The chemical problem at this site is to cover a mostly helical surface on which exposed aliphatic side chains lie among polar and charged ones. A binder has to bury the hydrocarbon without stranding the charges beside it. The target is an OmpA-like domain-containing protein from Acetobacter, possibly just one domain of it, and the binder is a 116-residue nanobody. All structures and binding outcomes here are computed predictions, and none has been measured.

Target sequence: MAFHFVPQSDQLSSGQEGELDKIVRKRPNGPLVIRGFGDAASLSAQDQSDAVRLGLLRAKRLASELSKRGVPAPTITVRSDAFGTGAKVIVP

Starting nanobody: QVQLQESGGGLVQAGGSLRLSCVASGRSLSDWITVWFRQAPGKERKFVAAIYETITVYAESVKGRFTISRDNAKNTVHLQMNSLKPEDTAVYYCHSMALYSPLNYWGKGTQVTVSS

Folding the sequences together gives this model.
């Protein structure tokens, strides 16, 4: 399930509470994987470093939102990718 | 002050292996992001791999050949490089960044040369 963020930010765009609620209702027994993407604009070292950091922040933001809704933190695995936008929650 | 020091570079034949180390002094970086970059002569630095806690990220060109790891007791991040190719020839740099602030540090680099 894909999630959207304010550009270059770890702030979730508005209107996605329903998607978080769907994950909590339909969460299978077993772990969730969250991939955060960092909006890298180029292959430069600076852009990729910043993007890895942003991807981590985005994934951690979603993990926090799911934990607030009762998803146990140990069942959540966080990943980051420099390229791409937003984040995905994946049922492995 | 925080300093990053790379080591483990050298000359190796294609198909060989090297293990790079990035040692931090002056501060524990166990909860920081550490990235390996590489720079071939006349080119820009390219992303190789990153680690944060147990989370790892790899460039496609090195997946399955390189492994990044962290030894928090020694304040060290390693890059195990297997199945080396001439294209891997570069100066390898480590870069560490705080997750929640703009604070970051670069190492001075270590040369890796892969011969045919």
């Amino acid at each position: 399930m894909a999630f959207h963020f304010v550009p270059q930010s770890d702030q979730l765009s508005s209107g996605q509470e329903g998607e978080l609620d769907k994950i909590v209702r339909k969460r299978p027994n077993g772990p969730l994987v969250i991939r955060g993407f960092g909006d890298a604009a180029s292959l430069s070292a600076q852009d990729q470093s910043d993007a890895v950091r942003l991807g981590l922040l985005r994934a951690k933001r979603l993990a926090s939102e799911l934990s607030k809704r009762g998803v146990p933190a140990p069942t959540i695995t966080v990943r980051s990718d420099a390229f791409g936008t937003g984040a995905k929650v994946i049922v492995p | 002050q925080v300093q990053l020091q790379e080591s483990g570079g050298g000359l190796v034949q294609a198909g060989g292996s090297l293990r790079l180390s990035c040692v931090a002094s002056g501060r524990s970086l166990s909860d920081w992001i550490t990235v390996w970059f590489r720079q071939a002569p006349g080119k820009e630095r390219k992303f190789v791999a990153a680690i944060y806690e147990t989370i790892t990220v790899y460039a496609e060109s090195v997946k399955g050949r390189f492994t990044i790891s962290r030894d928090n007791a020694k304040n060290t991040v390693h890059l195990q490089m297997n199945s080396l190719k001439p294209e891997d020839t570069a100066v390898y740099y480590c870069h560490s960044m705080a997750l929640y602030s703009p604070l970051n540090y670069w190492g001075k680099g270590t040369q890796v040369t892969v011969s045919s």

Residues are numbered sequentially along each chain, without an antibody numbering scheme. Each candidate is compared with the parent, the best design up to that point, and substitutions always refer to the binder.

Y52F/Y100D is expected to be a weaker binder than the starting design. In CDR2, Phe52 rests on target Lys60, whereas the tyrosine covered target Leu56. In CDR3, Asp100 gives up the ring's packing on target Leu57 and only grazes target Arg53, while binder Leu99 loses Lys60. Uncovering the leucines may be the cost, but the two substitutions cannot be separated.

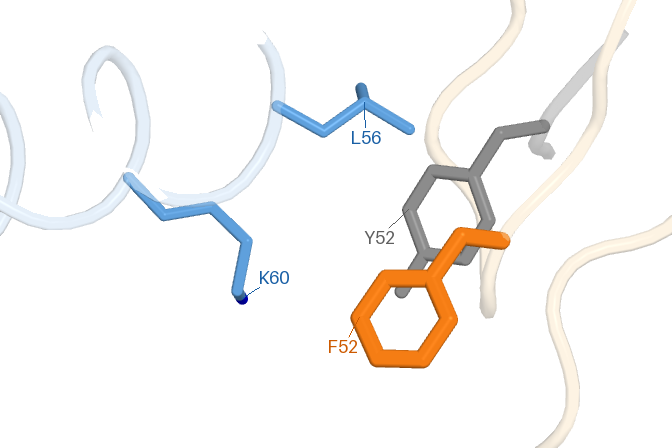
Y52F beside target Leu56 and Lys60, with the old side chain in gray, the new one in orange and target residues in blue. Dashes in these pictures mark polar contacts in a single prediction; the discussion ignores those that don't recur across predictions.

With Y100W/S101Q, predicted affinity decreases. Trp100 lies against target Leu57 as the tyrosine did, but Gln101 finds no lasting partner where serine brushed target Arg53. The backbone hydrogen bond from binder Ala98 to Arg53 also disappears, suggesting that the bulkier pair shifts CDR3.

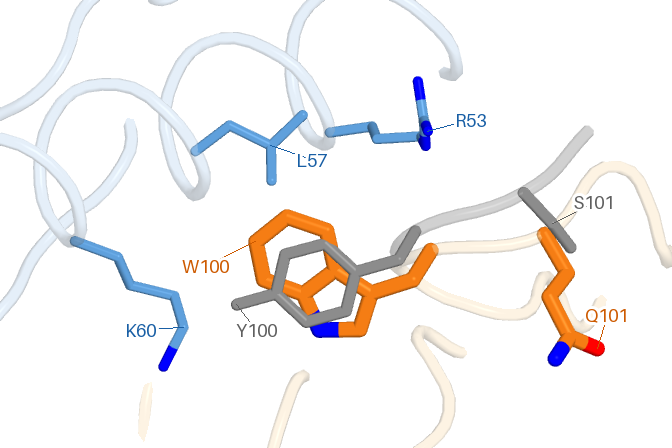
Y100W/S101Q with target Arg53, Leu57 and Lys60.

V57I/M97P gives a predicted loss. Ile57 in CDR2 keeps valine's contact with target Ser80, while Pro97 in CDR3 hardly reaches target Ser49, against which methionine packed. Proline's short, constrained ring is a plausible cause, although it is not tested alone.

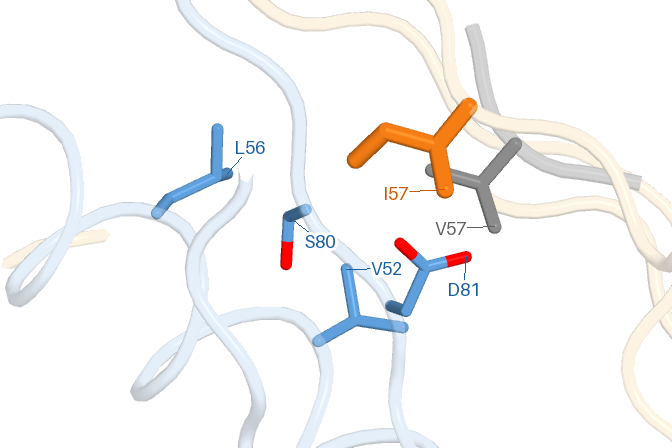
V57I with target Val52, Leu56, Ser80 and Asp81.

For V57L, predicted binding is stronger. Binder Leu57 retains target Ser80 and adds packing on neighbouring Arg79 in the same strand. Leucine branches farther from the backbone than valine or isoleucine, which probably provides the reach. This candidate becomes the parent.

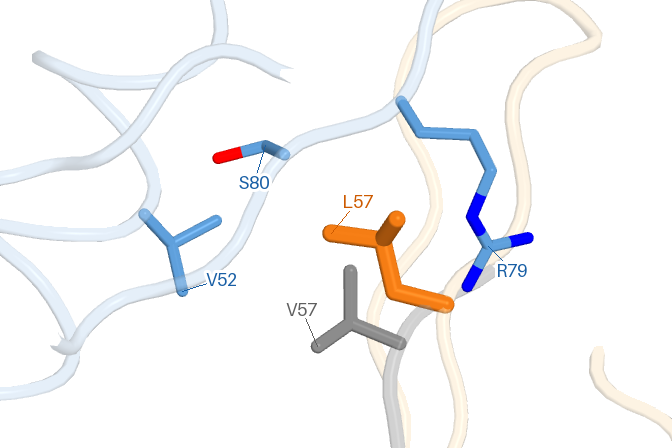
V57L with target Val52, Arg79 and Ser80.

M97V leaves predicted affinity about the same. Val97 trades methionine's packing on target Ser49 for packing on target Arg53, one helical turn along. The exchange appears even, and the parent keeps Met97.

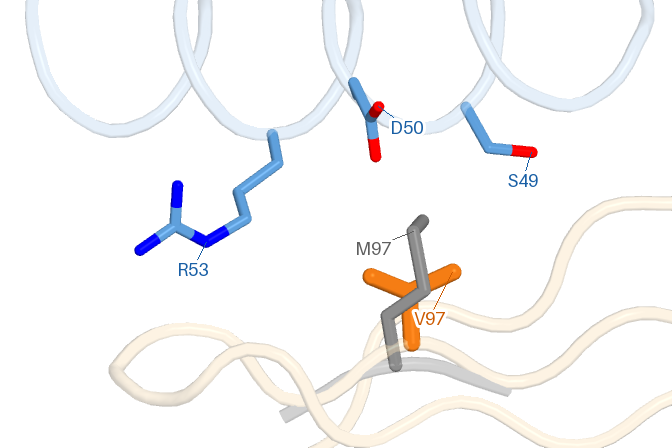
M97V with target Ser49, Asp50 and Arg53.

Predicted binding is weaker with M97Q. Gln97 leaves target Ser49, packs on target Arg53 and forms a hydrogen bond to target Asp50. Since valine is tolerated, the likely problem is polarity: the new bond may not repay the cost of stripping water from the amide.

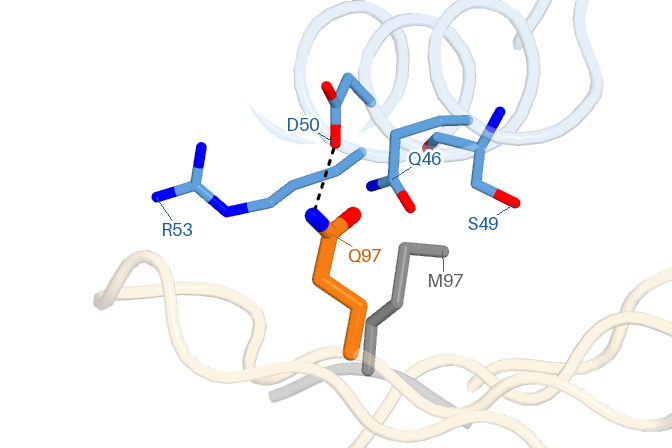
M97Q with target Gln46, Ser49, Asp50 and Arg53.

H95N/S101A makes no appreciable difference to predicted binding. In CDR3, Asn95 preserves histidine's hydrogen bond to target Ser49, and Ala101 skims target Arg53 as serine did. Framework Trp106 gains a hydrogen bond to target Gln46. The pair seems to conserve what matters locally, but it is not carried forward.

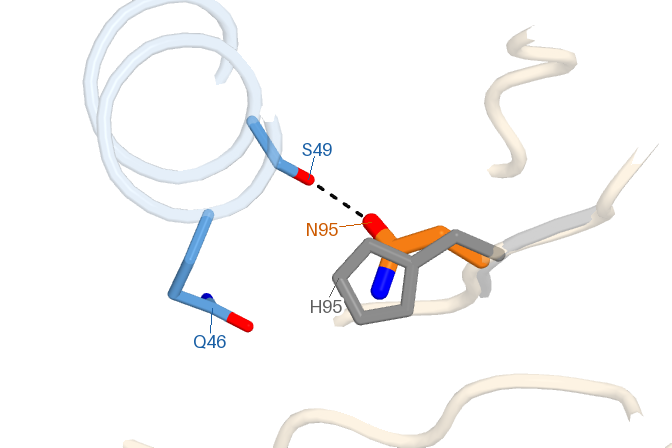
H95N with target Gln46 and Ser49.

I33V is predicted to bind about as well as the parent. Ile33 in CDR1 spans target Arg53 and Leu56, and the shorter valine keeps only Leu56. That contact apparently suffices in this setting, and the parent stays as it is.

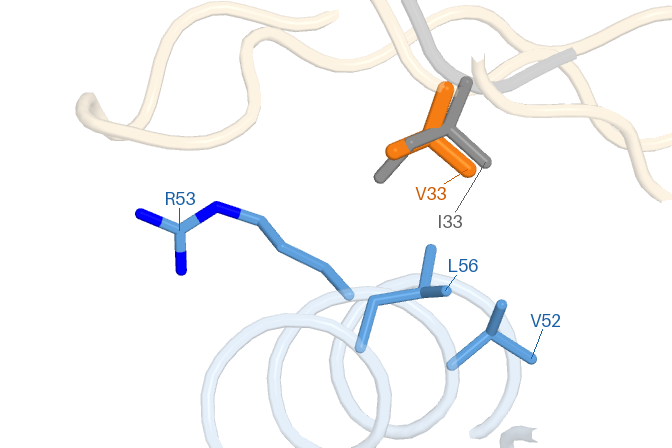
I33V with target Val52, Arg53 and Leu56.

A98W decreases predicted affinity. This CDR3 position hydrogen-bonds to target Arg53 through its backbone both before and after, and the indole adds no contact. The contacts do not explain the loss, though the loop may accommodate so much bulk poorly.

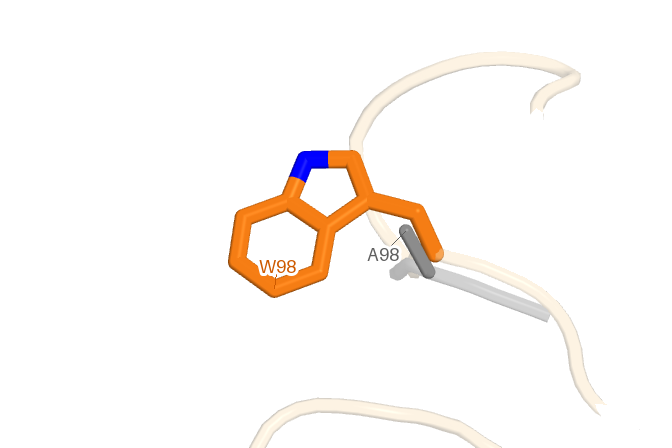
A98W, with no target residue close enough to be drawn.

Y52Q/Y100R produces a predicted gain. The parent's Tyr52 packs on target Leu56 and Lys60; Gln52 keeps Leu56 and hydrogen-bonds to the lysine. Arg100 exchanges tyrosine's packing on target Leu57 for a salt bridge with target Asp10, in a loop, although it also approaches the like charge of target Arg61.

The changes spread further. Binder Glu53 forms a salt bridge with Lys60, and binder Phe47 and Met97 gain packing on target Val52 and Arg53, respectively. Binder Leu99 loses its backbone hydrogen bond to Arg53 and its contact with Lys60. Better polar pairing around the leucines may explain the gain, but neither substitution can take sole credit. Both pass into the new parent.

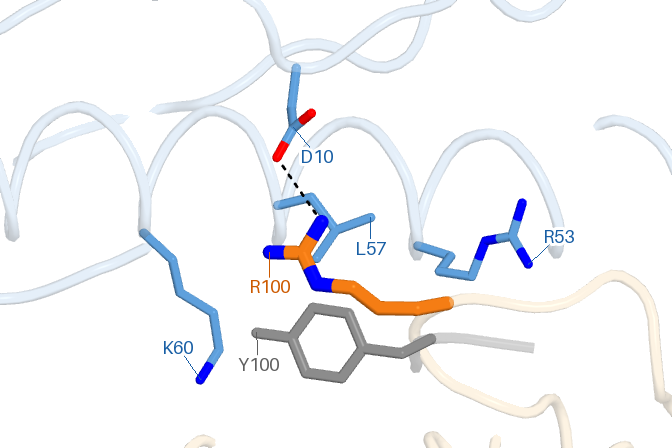
Y100R with target Asp10, Arg53, Leu57 and Lys60.

L99Y is expected to be a weaker binder. Tyr99 in CDR3 maintains leucine's packing on target Leu57, reaches target Lys60 and restores the backbone hydrogen bond to target Arg53. These added contacts leave the loss unexplained, and they show that a busier interface need not be predicted to bind better.

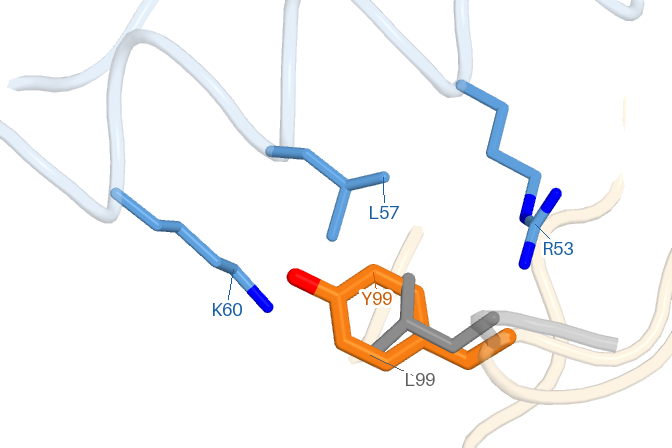
L99Y with target Arg53, Leu57 and Lys60.

With A50V/N104Y, predicted binding is far weaker. Val50 in CDR2 and Tyr104 in CDR3 press against target Val52 and Gln46, respectively, which their smaller predecessors only brushed. Binder Leu99 regains target Lys60, Met97 loses target Arg53, and Arg100 moves away from target Arg61. The extra volume may disturb how the binder sits, though either substitution could be responsible.

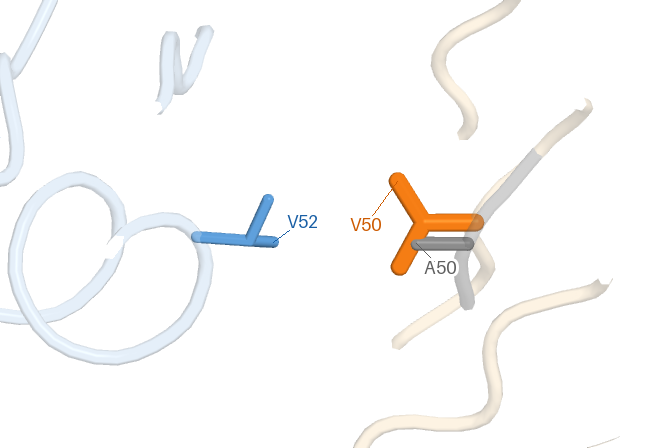
A50V with target Val52.

I33N causes a large predicted loss. The parent's Ile33 packs on target Arg53, whereas the asparagine variant cannot be placed with confidence, so its contacts are unknown. A polar amide probably suits the hydrocarbon of Arg53's stem and nearby Leu56 poorly.

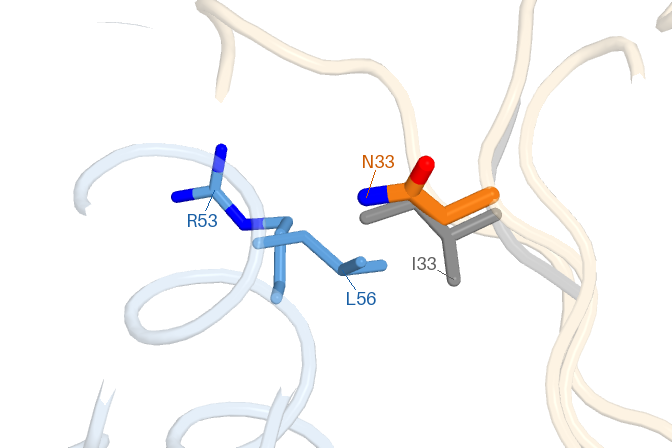
I33N with target Arg53 and Leu56.

Predicted affinity is essentially unchanged by R100H. His100 makes only glancing contact with target Leu57, losing both the salt bridge to target Asp10 and the unfavorable proximity to target Arg61. Those effects may cancel, so the salt bridge appears dispensable. The parent retains Arg100.

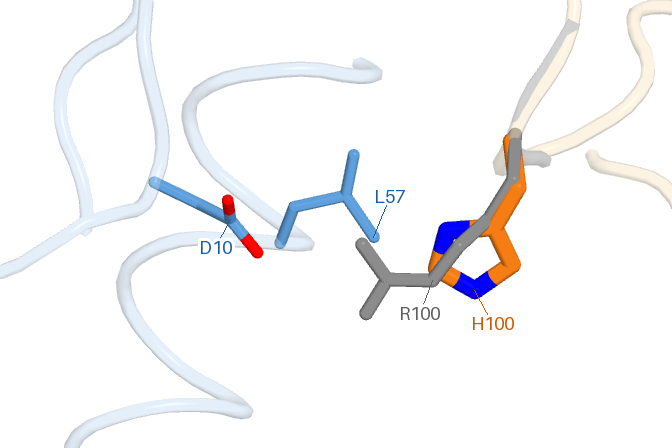
R100H with target Asp10 and Leu57.

For I55L, predicted binding is weaker. Both isomers at this CDR2 position pack on target Leu56 and Val78, bridging helix and strand. The partners alone offer no explanation, but isoleucine's branching may fit that junction more closely.

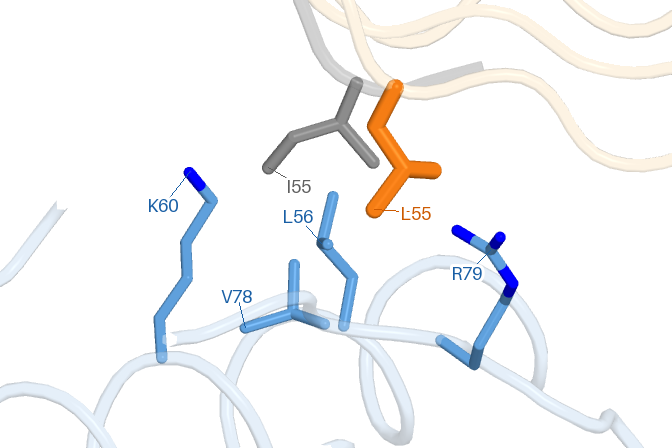
I55L with target Leu56, Lys60, Val78 and Arg79.

I33V, now in a parent carrying Y52Q/Y100R, increases predicted affinity. Here Ile33 packs only on target Arg53, while Val33 engages both Arg53 and Leu56. The same substitution was neutral earlier, which suggests that the changes at binder positions 52 and 100 alter the room available to CDR1. Val33 is kept.

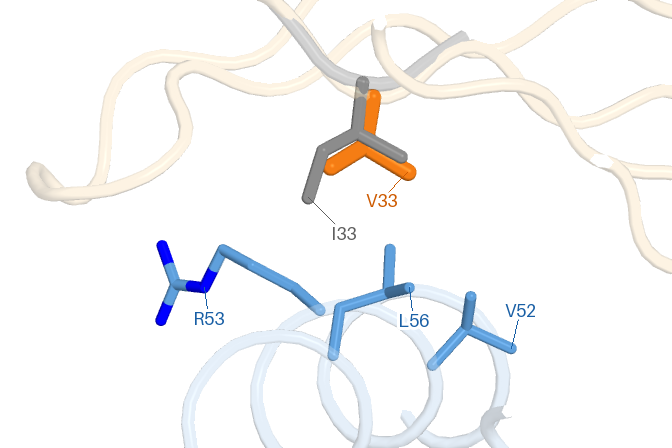
I33V with target Val52, Arg53 and Leu56.

The best design overall carries I33V/Y52Q/V57L/Y100R. It is expected to be a much stronger binder than the starting nanobody, and its modelled interface is confident.

Final nanobody: QVQLQESGGGLVQAGGSLRLSCVASGRSLSDWVTVWFRQAPGKERKFVAAIQETITLYAESVKGRFTISRDNAKNTVHLQMNSLKPEDTAVYYCHSMALRSPLNYWGKGTQVTVSS

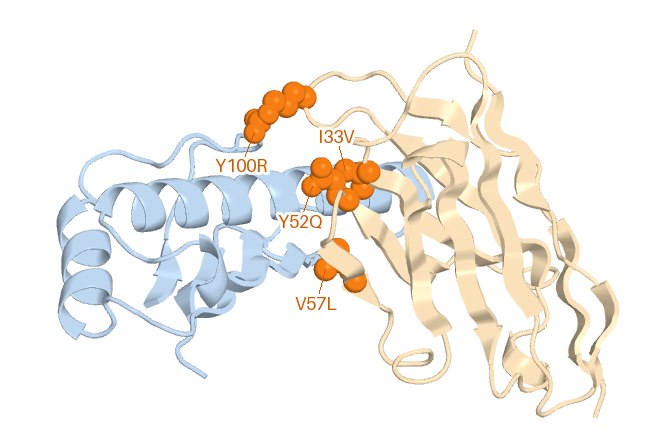
The final complex, with the target in pale blue, the binder in pale orange and side chains that differ from the start as orange spheres.

The predictions favor compact, nonpolar coverage of target Arg53, Leu56 and Leu57, extending to the strand at Val78 to Ser80. On the binder, that means a small aliphatic residue at 33, isoleucine at 55, leucine at 57 and 99, and methionine or valine at 97. Framework Phe37, Arg45 and Trp106 cover target Ala45 throughout the comparison of starting and final designs, but were never varied.

Polar groups fit where they have a suitable partner: binder Gln52 and Glu53 at target Lys60, and histidine or asparagine at binder position 95 beside target Ser49. Position 100 accepts arginine or histidine. Binder Lys63 remains near the like charge of target Arg79, a possible repulsion that is untested.

The predictions disfavor the polar amides tried at binder positions 33 and 97, large aromatics at 98 and 99, and enlarging 50 and 104 together. They also favor revisiting a neutral, conservative substitution once other parts of the interface have changed.